Biochemist: What surface does this nanobody cover on its target, a GSKIP domain-containing protein from Unionidae?

Structural biologist: A largely helical one, with aromatic and aliphatic side chains flanked by charges. All structures and binding outcomes here are computed predictions, not measurements.

Biochemist: The target sequence is: MDDEDNYSLKIEANEIVKEVSYSVNEVKVSEKLPKTKELVYLNICTKENVKLCVELSLQGYRVVSRNYDIIEEKMSESRFFETIYALLDTLSPGYRNTFSEALMMKLQGLQQQRAQKGEEST

The starting nanobody is: QVQLVESGGGLVQAGGSLRLSCAASGYTDSLAFRGWYRQAPGKERELVAGIILPFGSLYYADSVKGRFTISRDNAKNTVYLQMNSLKPEDTAVYYCAAVEKSNFDKAYWGQGTQVTVSS

Modelled complex:
Amino acid sequence: MDDEDNYSLKIEANEIVKEVSYSVNEVKVSEKLPKTKELVYLNICTKENVKLCVELSLQGYRVVSRNYDIIEEKMSESRFFETIYALLDTLSPGYRNTFSEALMMKLQGLQQQRAQKGEEST
Amino acid sequence: QVQLVESGGGLVQAGGSLRLSCAASGYTDSLAFRGWYRQAPGKERELVAGIILPFGSLYYADSVKGRFTISRDNAKNTVYLQMNSLKPEDTAVYYCAAVEKSNFDKAYWGQGTQVTVSS
């Protein structure tokens, strides 16, 4: 039945929330829709204030509605994306640049630290 | 949980070339960034080049554009910096670095490799 103990789409969804939070107005795993090892839903509000409910399954990521916590059957022909990055890059015009800008700000901040031998991470 | 090891530094005459390697061990699918910084004596650390991994976008500092090329070999879990047309001002300790996708404050650093460019 279970292929993995704690390595499931539920775990992947939690990591995705962290990864995209820099570049969307809101992202959360849906608590109202099914959440299993093979099927999870994400509620996302893009920087453009577009609400999406995104299905994560073994087929990838697809939009299932333009509302939180809703599956609209007329959207069942939405394409699947291999990654959340591809989905957001397609549906949120500012996503790639916002992600890259947030990352670049942190990378530039690392220039201000003193060079040290050895490992420092937080 | 990622360890980075640089290699390929050394002494080279101006106009020459070097290729730096940064081998990673551990789980690297979680990374948003892999790239290179450098620090010359008496100067602040400088971001040189890198790869924004979710999109494959490349970054180069203006001072190295056209002379340095970053690339990767996923099978060897290694990022390379090809440095051509080297100048004395490229003399520095070069550090490879990586940053986590889920927390941009989590950075990993190598120990550094010295590049010295003589005139």

Numbering is sequential along each chain, mutations are always the binder's, and the incumbent is the best design so far.

Suppose we introduce I52M, F55Y and A107P. In CDR2, I52 touches target S100 and L103, and F55 lies against target Y85, Y95, R96 and F99. In CDR3, A107 grazes target L110. What happens to binding?

Structural biologist: Predicted binding falls sharply. No reliable complex emerges, so no single mutation can be blamed.

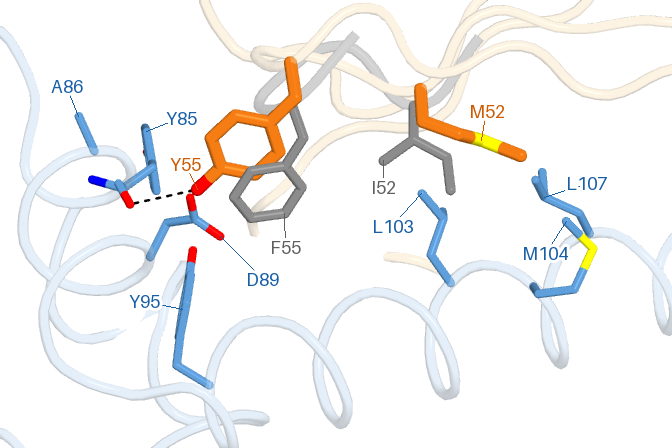
F55Y and I52M near target Y85, Y95 and L103, with old side chains gray, new ones orange and target residues blue. Here and below, any dashes link polar atoms that lie close in one sampled model; the text counts only contacts that most of the models share.

Biochemist: Do A32R, F33Y and F104Y improve or worsen binding? CDR1's A32 and F33 touch target L103, with F33 also reaching L107. CDR3's F104 contacts target Y22, F99, A102, L103 and K106.

Structural biologist: They worsen it greatly in the prediction, leaving the pose uncertain. A charged arginine beside leucine, or a new hydroxyl, may suit this greasy patch poorly.

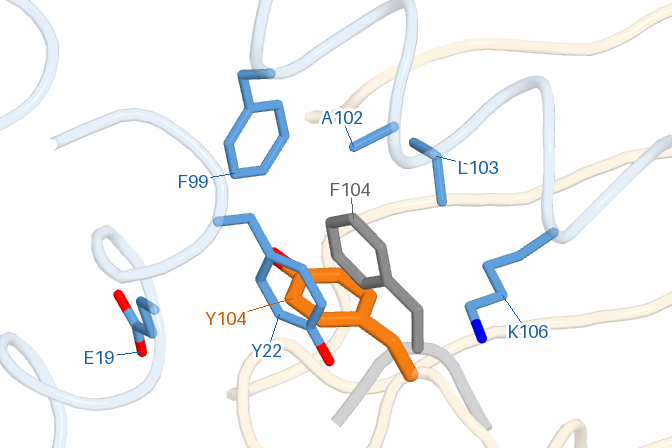
F104Y, laid onto the earlier design's pose, near target Y22, F99 and L103.

Biochemist: Where does F33V, I52M and P54I stand against the incumbent? F33 and I52 share target L103, while CDR2's P54 touches target Y85 and F99.

Structural biologist: Behind it, as modelled. M52 adds target M104, I54 keeps proline's partners, and binder L47 gains target Q108. But binder V33 and V99 both lose target L103, so thinner coverage there may be the cost.

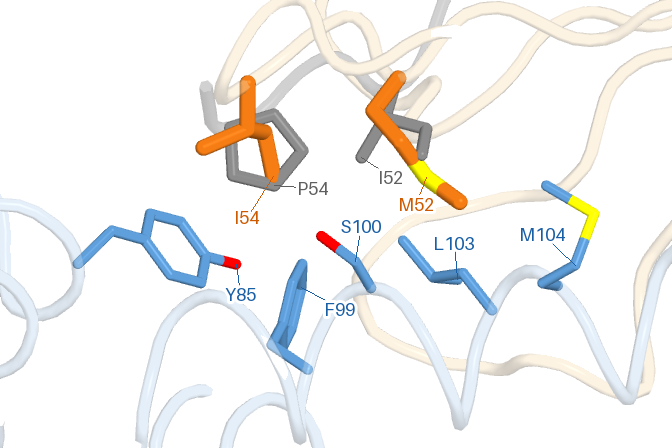
I52M and P54I with target Y85, F99, L103 and M104.

Biochemist: Is binding worse or better with Y59N, F104L and D105Q? CDR2's Y59 touches target M104, F104 sits between target Y22 and L103, and CDR3's D105 forms a salt bridge with target K106.

Structural biologist: Predicted to be far worse, with no dependable placement. Two aromatic rings and a charge pair go together, and any could matter.

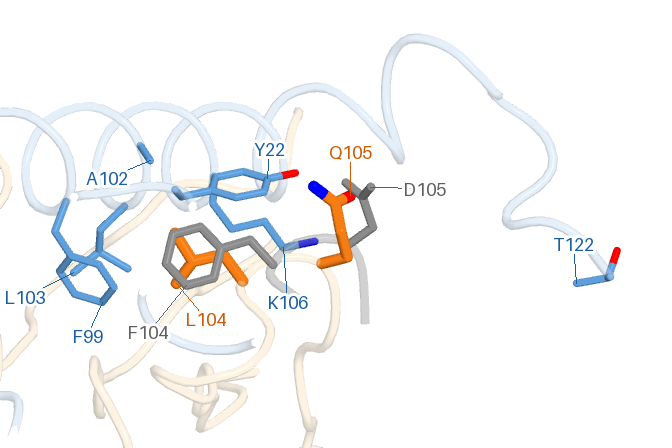
F104L and D105Q near target Y22, F99 and K106.

Biochemist: Take I52Y, S102A and D105I. I52 meets target S100 and L103, CDR3's S102 touches target K18, and D105 pairs with target K106. How does binding respond?

Structural biologist: Computed binding drops steeply, and the pose is unresolved. Isoleucine cannot form the salt bridge, and tyrosine may crowd position 52.

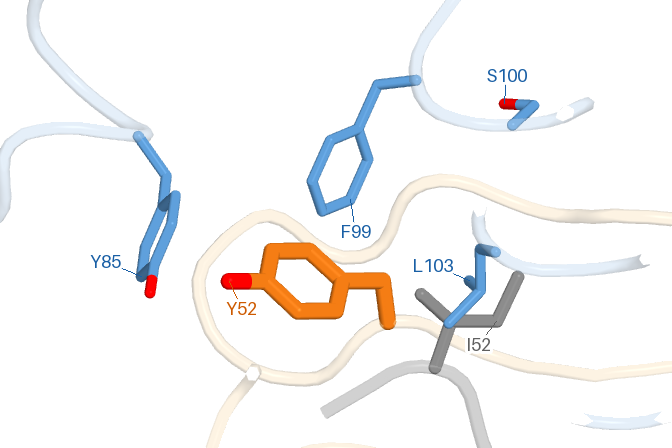
I52Y near target F99, S100 and L103.

Biochemist: Would D29F and N103D help or hurt? CDR1's D29 has no consistent target contact, and CDR3's N103 only brushes target Y22.

Structural biologist: They are predicted to hurt badly, giving no trustworthy complex. The old contacts don't explain that.

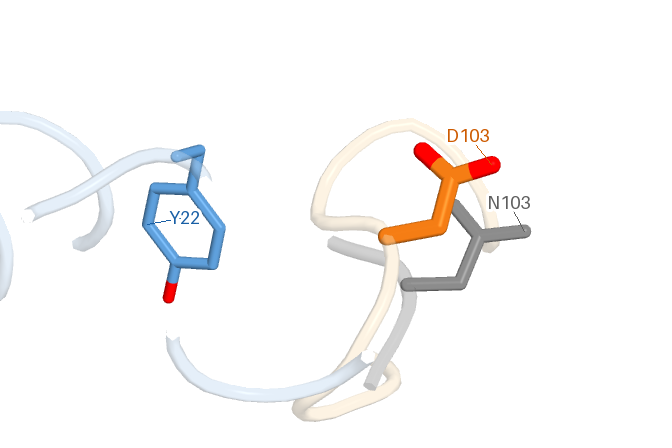
N103D beside target Y22.

Biochemist: Where would I52P, S102E and F104R rank? The old residues touch target L103, K18 and the Y22–F99 patch, respectively.

Structural biologist: Far behind the incumbent in predicted binding, without a settled pose. Proline may distort CDR2, and arginine would put a charge among hydrophobic groups near target K106.

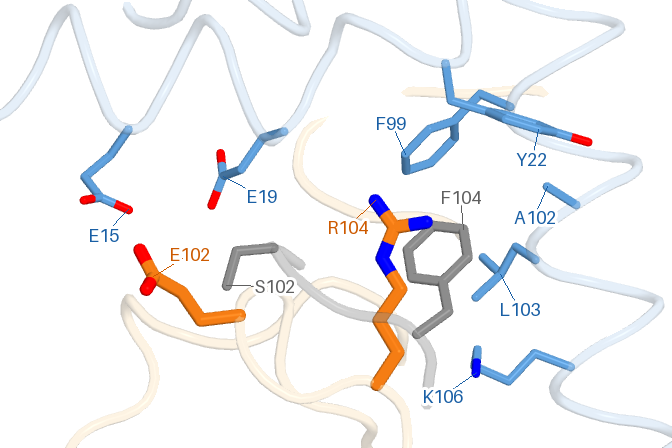
F104R and S102E near target E19, Y22, F99 and K106.

Biochemist: Are we worse or better off with F33V, S102K and K106T? F33 covers target L103 and L107, S102 meets target K18, and the binder's own K106, in CDR3, has no lasting contact.

Structural biologist: Much worse, computationally, with no credible docking. Losing the ring or placing lysine beside target K18 could contribute.

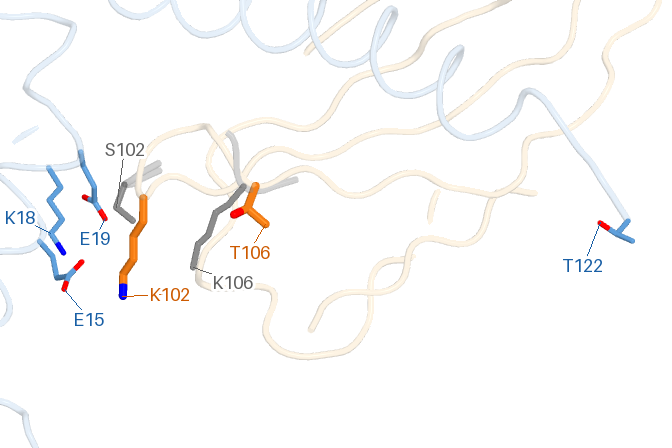
S102K and K106T near target E15, K18 and E19.

Biochemist: What happens with P54I and K101P? P54 touches target Y85 and F99, and CDR3's K101 touches target E19 and Y85.

Structural biologist: Predicted binding decreases. I54 keeps its partners, but P101 hardly reaches its own. Binder I52 loses target S100, S102 loses target K18, and F104 loses its backbone hydrogen bond to target Y22. Proline may be reshaping CDR3.

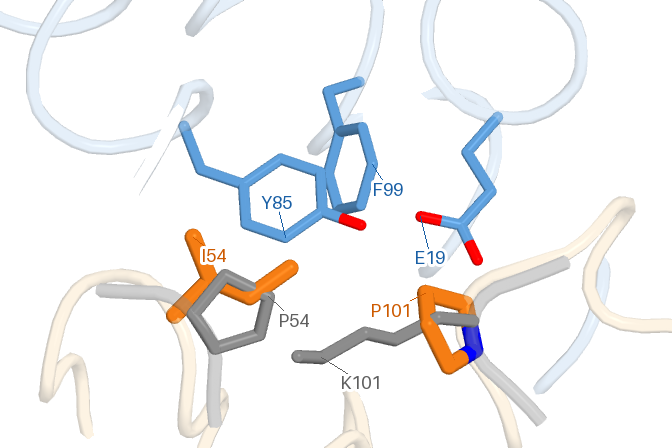
P54I and K101P with target E19, Y85 and F99.

Biochemist: Do L53I, N103D and K106Y improve or worsen things? Binder L53, in CDR2, and K106 make no regular contact, while N103 skims target Y22.

Structural biologist: Neither; the prediction is about level, so the incumbent stays. These positions remain peripheral, though framework R45 gains a hydrogen bond to target Q113's backbone. N103D is tolerated here, which casts suspicion on D29F earlier.

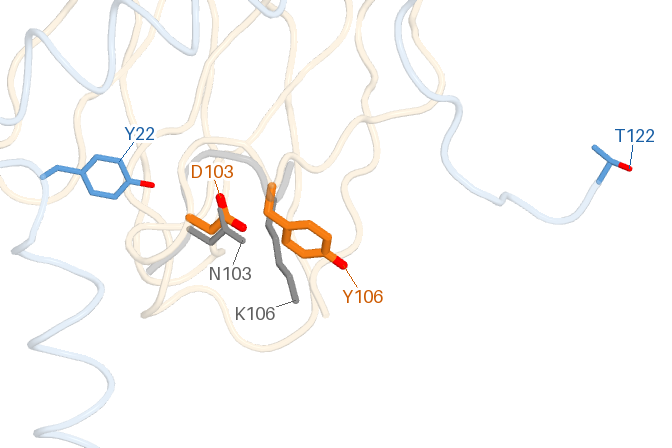
K106Y and N103D near target Y22 and T122.

Biochemist: How does F33Y, S102T and F104W compare with the incumbent? F33 touches target L103 and L107, S102 touches target K18, and F104 spans target Y22, F99, A102, L103 and K106.

Structural biologist: It comes out ahead in predicted binding and becomes the incumbent. W104 keeps phenylalanine's partners, T102 adds target E19, and Y33 retains only target L107. Nearby contacts shift too, with binder I52 gaining target M104. The larger indole may fill its site better, though nothing isolates it.

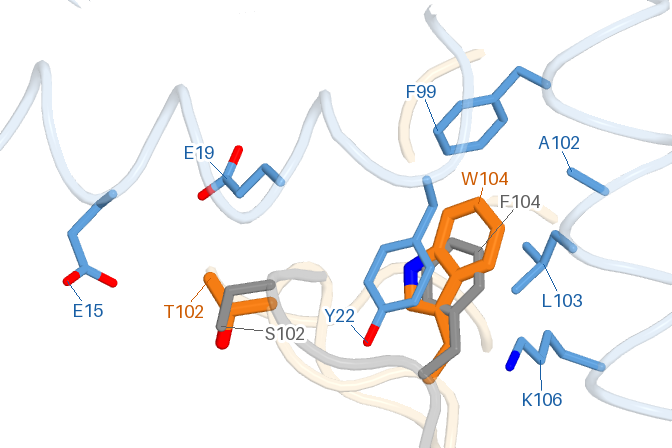
F104W and S102T with target E19, Y22, F99 and K106.

Biochemist: From there, is binding worse or better with Y33F and D105E? Y33 touches target L107, and D105 pairs with target K106.

Structural biologist: Better, as modelled, and both carry forward. The restored F33 still meets target L107. E105 keeps the salt bridge and also touches and hydrogen-bonds to target Y22. Glutamate's extra reach may help, as might shedding a hydroxyl beside leucine.

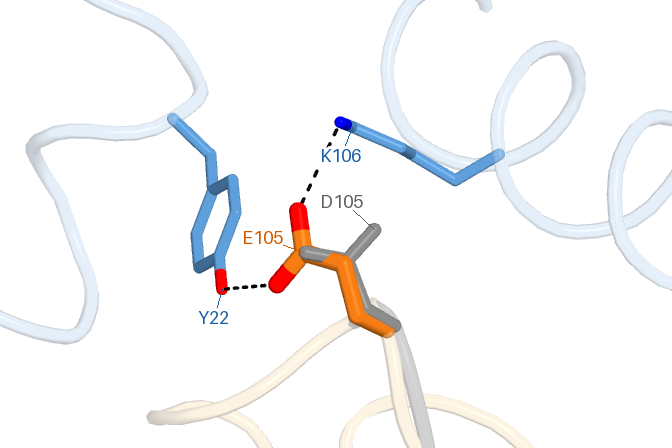
D105E with target Y22 and K106.

Biochemist: Suppose we add A32V, I52E and P54I. A32 now just grazes target L103, I52 touches target F99, S100, L103 and M104, and P54 meets target Y85 and F99. What does binding do?

Structural biologist: Predicted binding increases, making this the incumbent. V32 rests against target F99 and L103, E52 keeps only those two, and I54 keeps proline's partners. Binder E105 loses its hydrogen bond to target Y22 but lies closer against target K106. Valine may fill spare room; the contacts don't explain why glutamate is tolerated. P54I also appeared in losing designs, so its contribution is unclear.

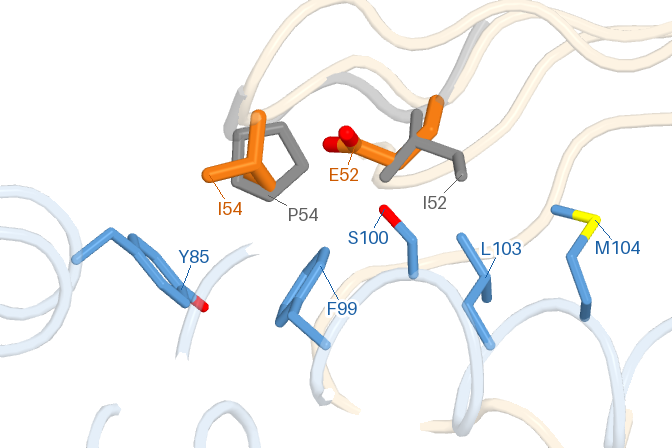
I52E and P54I with target Y85, F99 and L103.

Biochemist: Would I54T and T102R improve or worsen binding? I54 touches target Y85 and F99, and T102 touches target K18 and E19.

Structural biologist: They worsen it greatly in the prediction. Yet R102 forms salt bridges with target E15 and E19, while leaving K18, and T54 keeps isoleucine's partners. Exposed salt bridges may not repay a more polar residue against aromatic rings, or arginine may itself fit poorly.

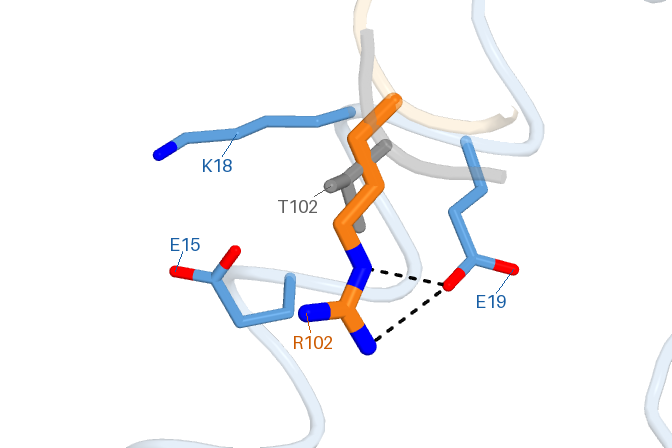
T102R with target E15, K18 and E19.

Biochemist: Where does F55N, V99N and A107S stand? F55 lies against target Y85, D89, Y95, R96 and F99. In CDR3, V99 brushes target L107 and L110, and A107 brushes L110.

Structural biologist: Far behind the incumbent in computed binding, with no convincing pose. All three turn polar, and F55's broad contact is plausibly the biggest loss.

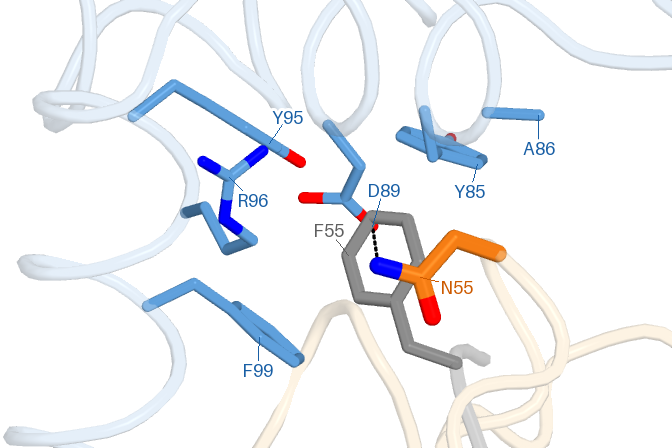
F55N near target Y85, Y95, R96 and F99.

Biochemist: Is binding worse or better with E52Q, F55Y and K101T? E52 touches target F99 and L103, F55 occupies the site around target Y85 and Y95, and K101 meets target E19.

Structural biologist: Worse, by prediction. All keep their partners, while Y55 adds a hydrogen bond to target Y85's backbone and T101 adds one to target E19. Those bonds may not offset stripping water from the hydroxyls or losing lysine's charge near glutamate.

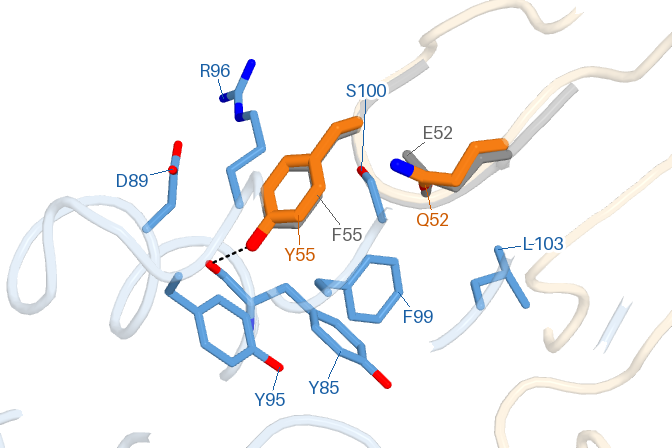
F55Y and E52Q with target Y85, Y95, F99 and L103.

Biochemist: Which design is best overall?

Structural biologist: The one carrying A32V, I52E, P54I, S102T, F104W and D105E. Its modelled interface is confident, and its predicted binding is far better than the start's.

Its sequence is: QVQLVESGGGLVQAGGSLRLSCAASGYTDSLVFRGWYRQAPGKERELVAGIELIFGSLYYADSVKGRFTISRDNAKNTVYLQMNSLKPEDTAVYYCAAVEKTNWEKAYWGQGTQVTVSS

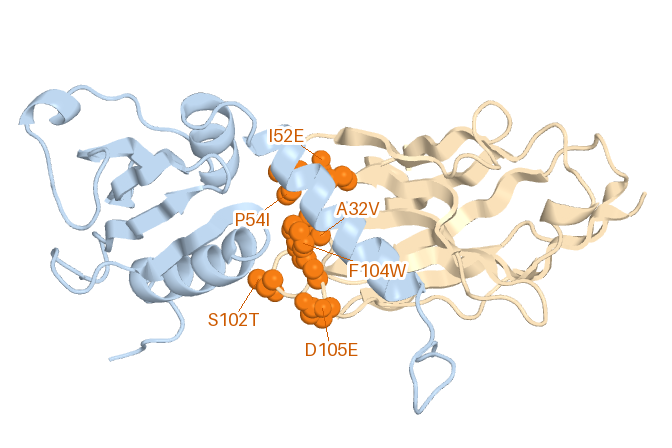
The final complex, with the target pale blue, the binder pale orange and side chains differing from the start as orange spheres.

Biochemist: So what does this target want from a binder?

Structural biologist: The predictions favor hydrophobic coverage around target Y85, F99, L103 and L107. On the binder, that means phenylalanine at 55 and tryptophan at 104 for the broadest contacts, with valine at 32, phenylalanine at 33 and a nonpolar residue at 54. Binder Y59 and framework L47 cover target M104, while framework Y37 hydrogen-bonds to target L107's backbone.

At the edges, they favor an acid at 105 for target K106, and lysine at 101 and threonine at 102 near target E19. Glutamate works at 52 in this combination.

They disfavor designs that remove the aromatic rings, drop the acid at 105, put proline at 52 or 101, or put long charged residues at 102. Mutations always came in groups, so each preference is an inference, and extra hydrogen bonds or salt bridges do not guarantee better predicted binding.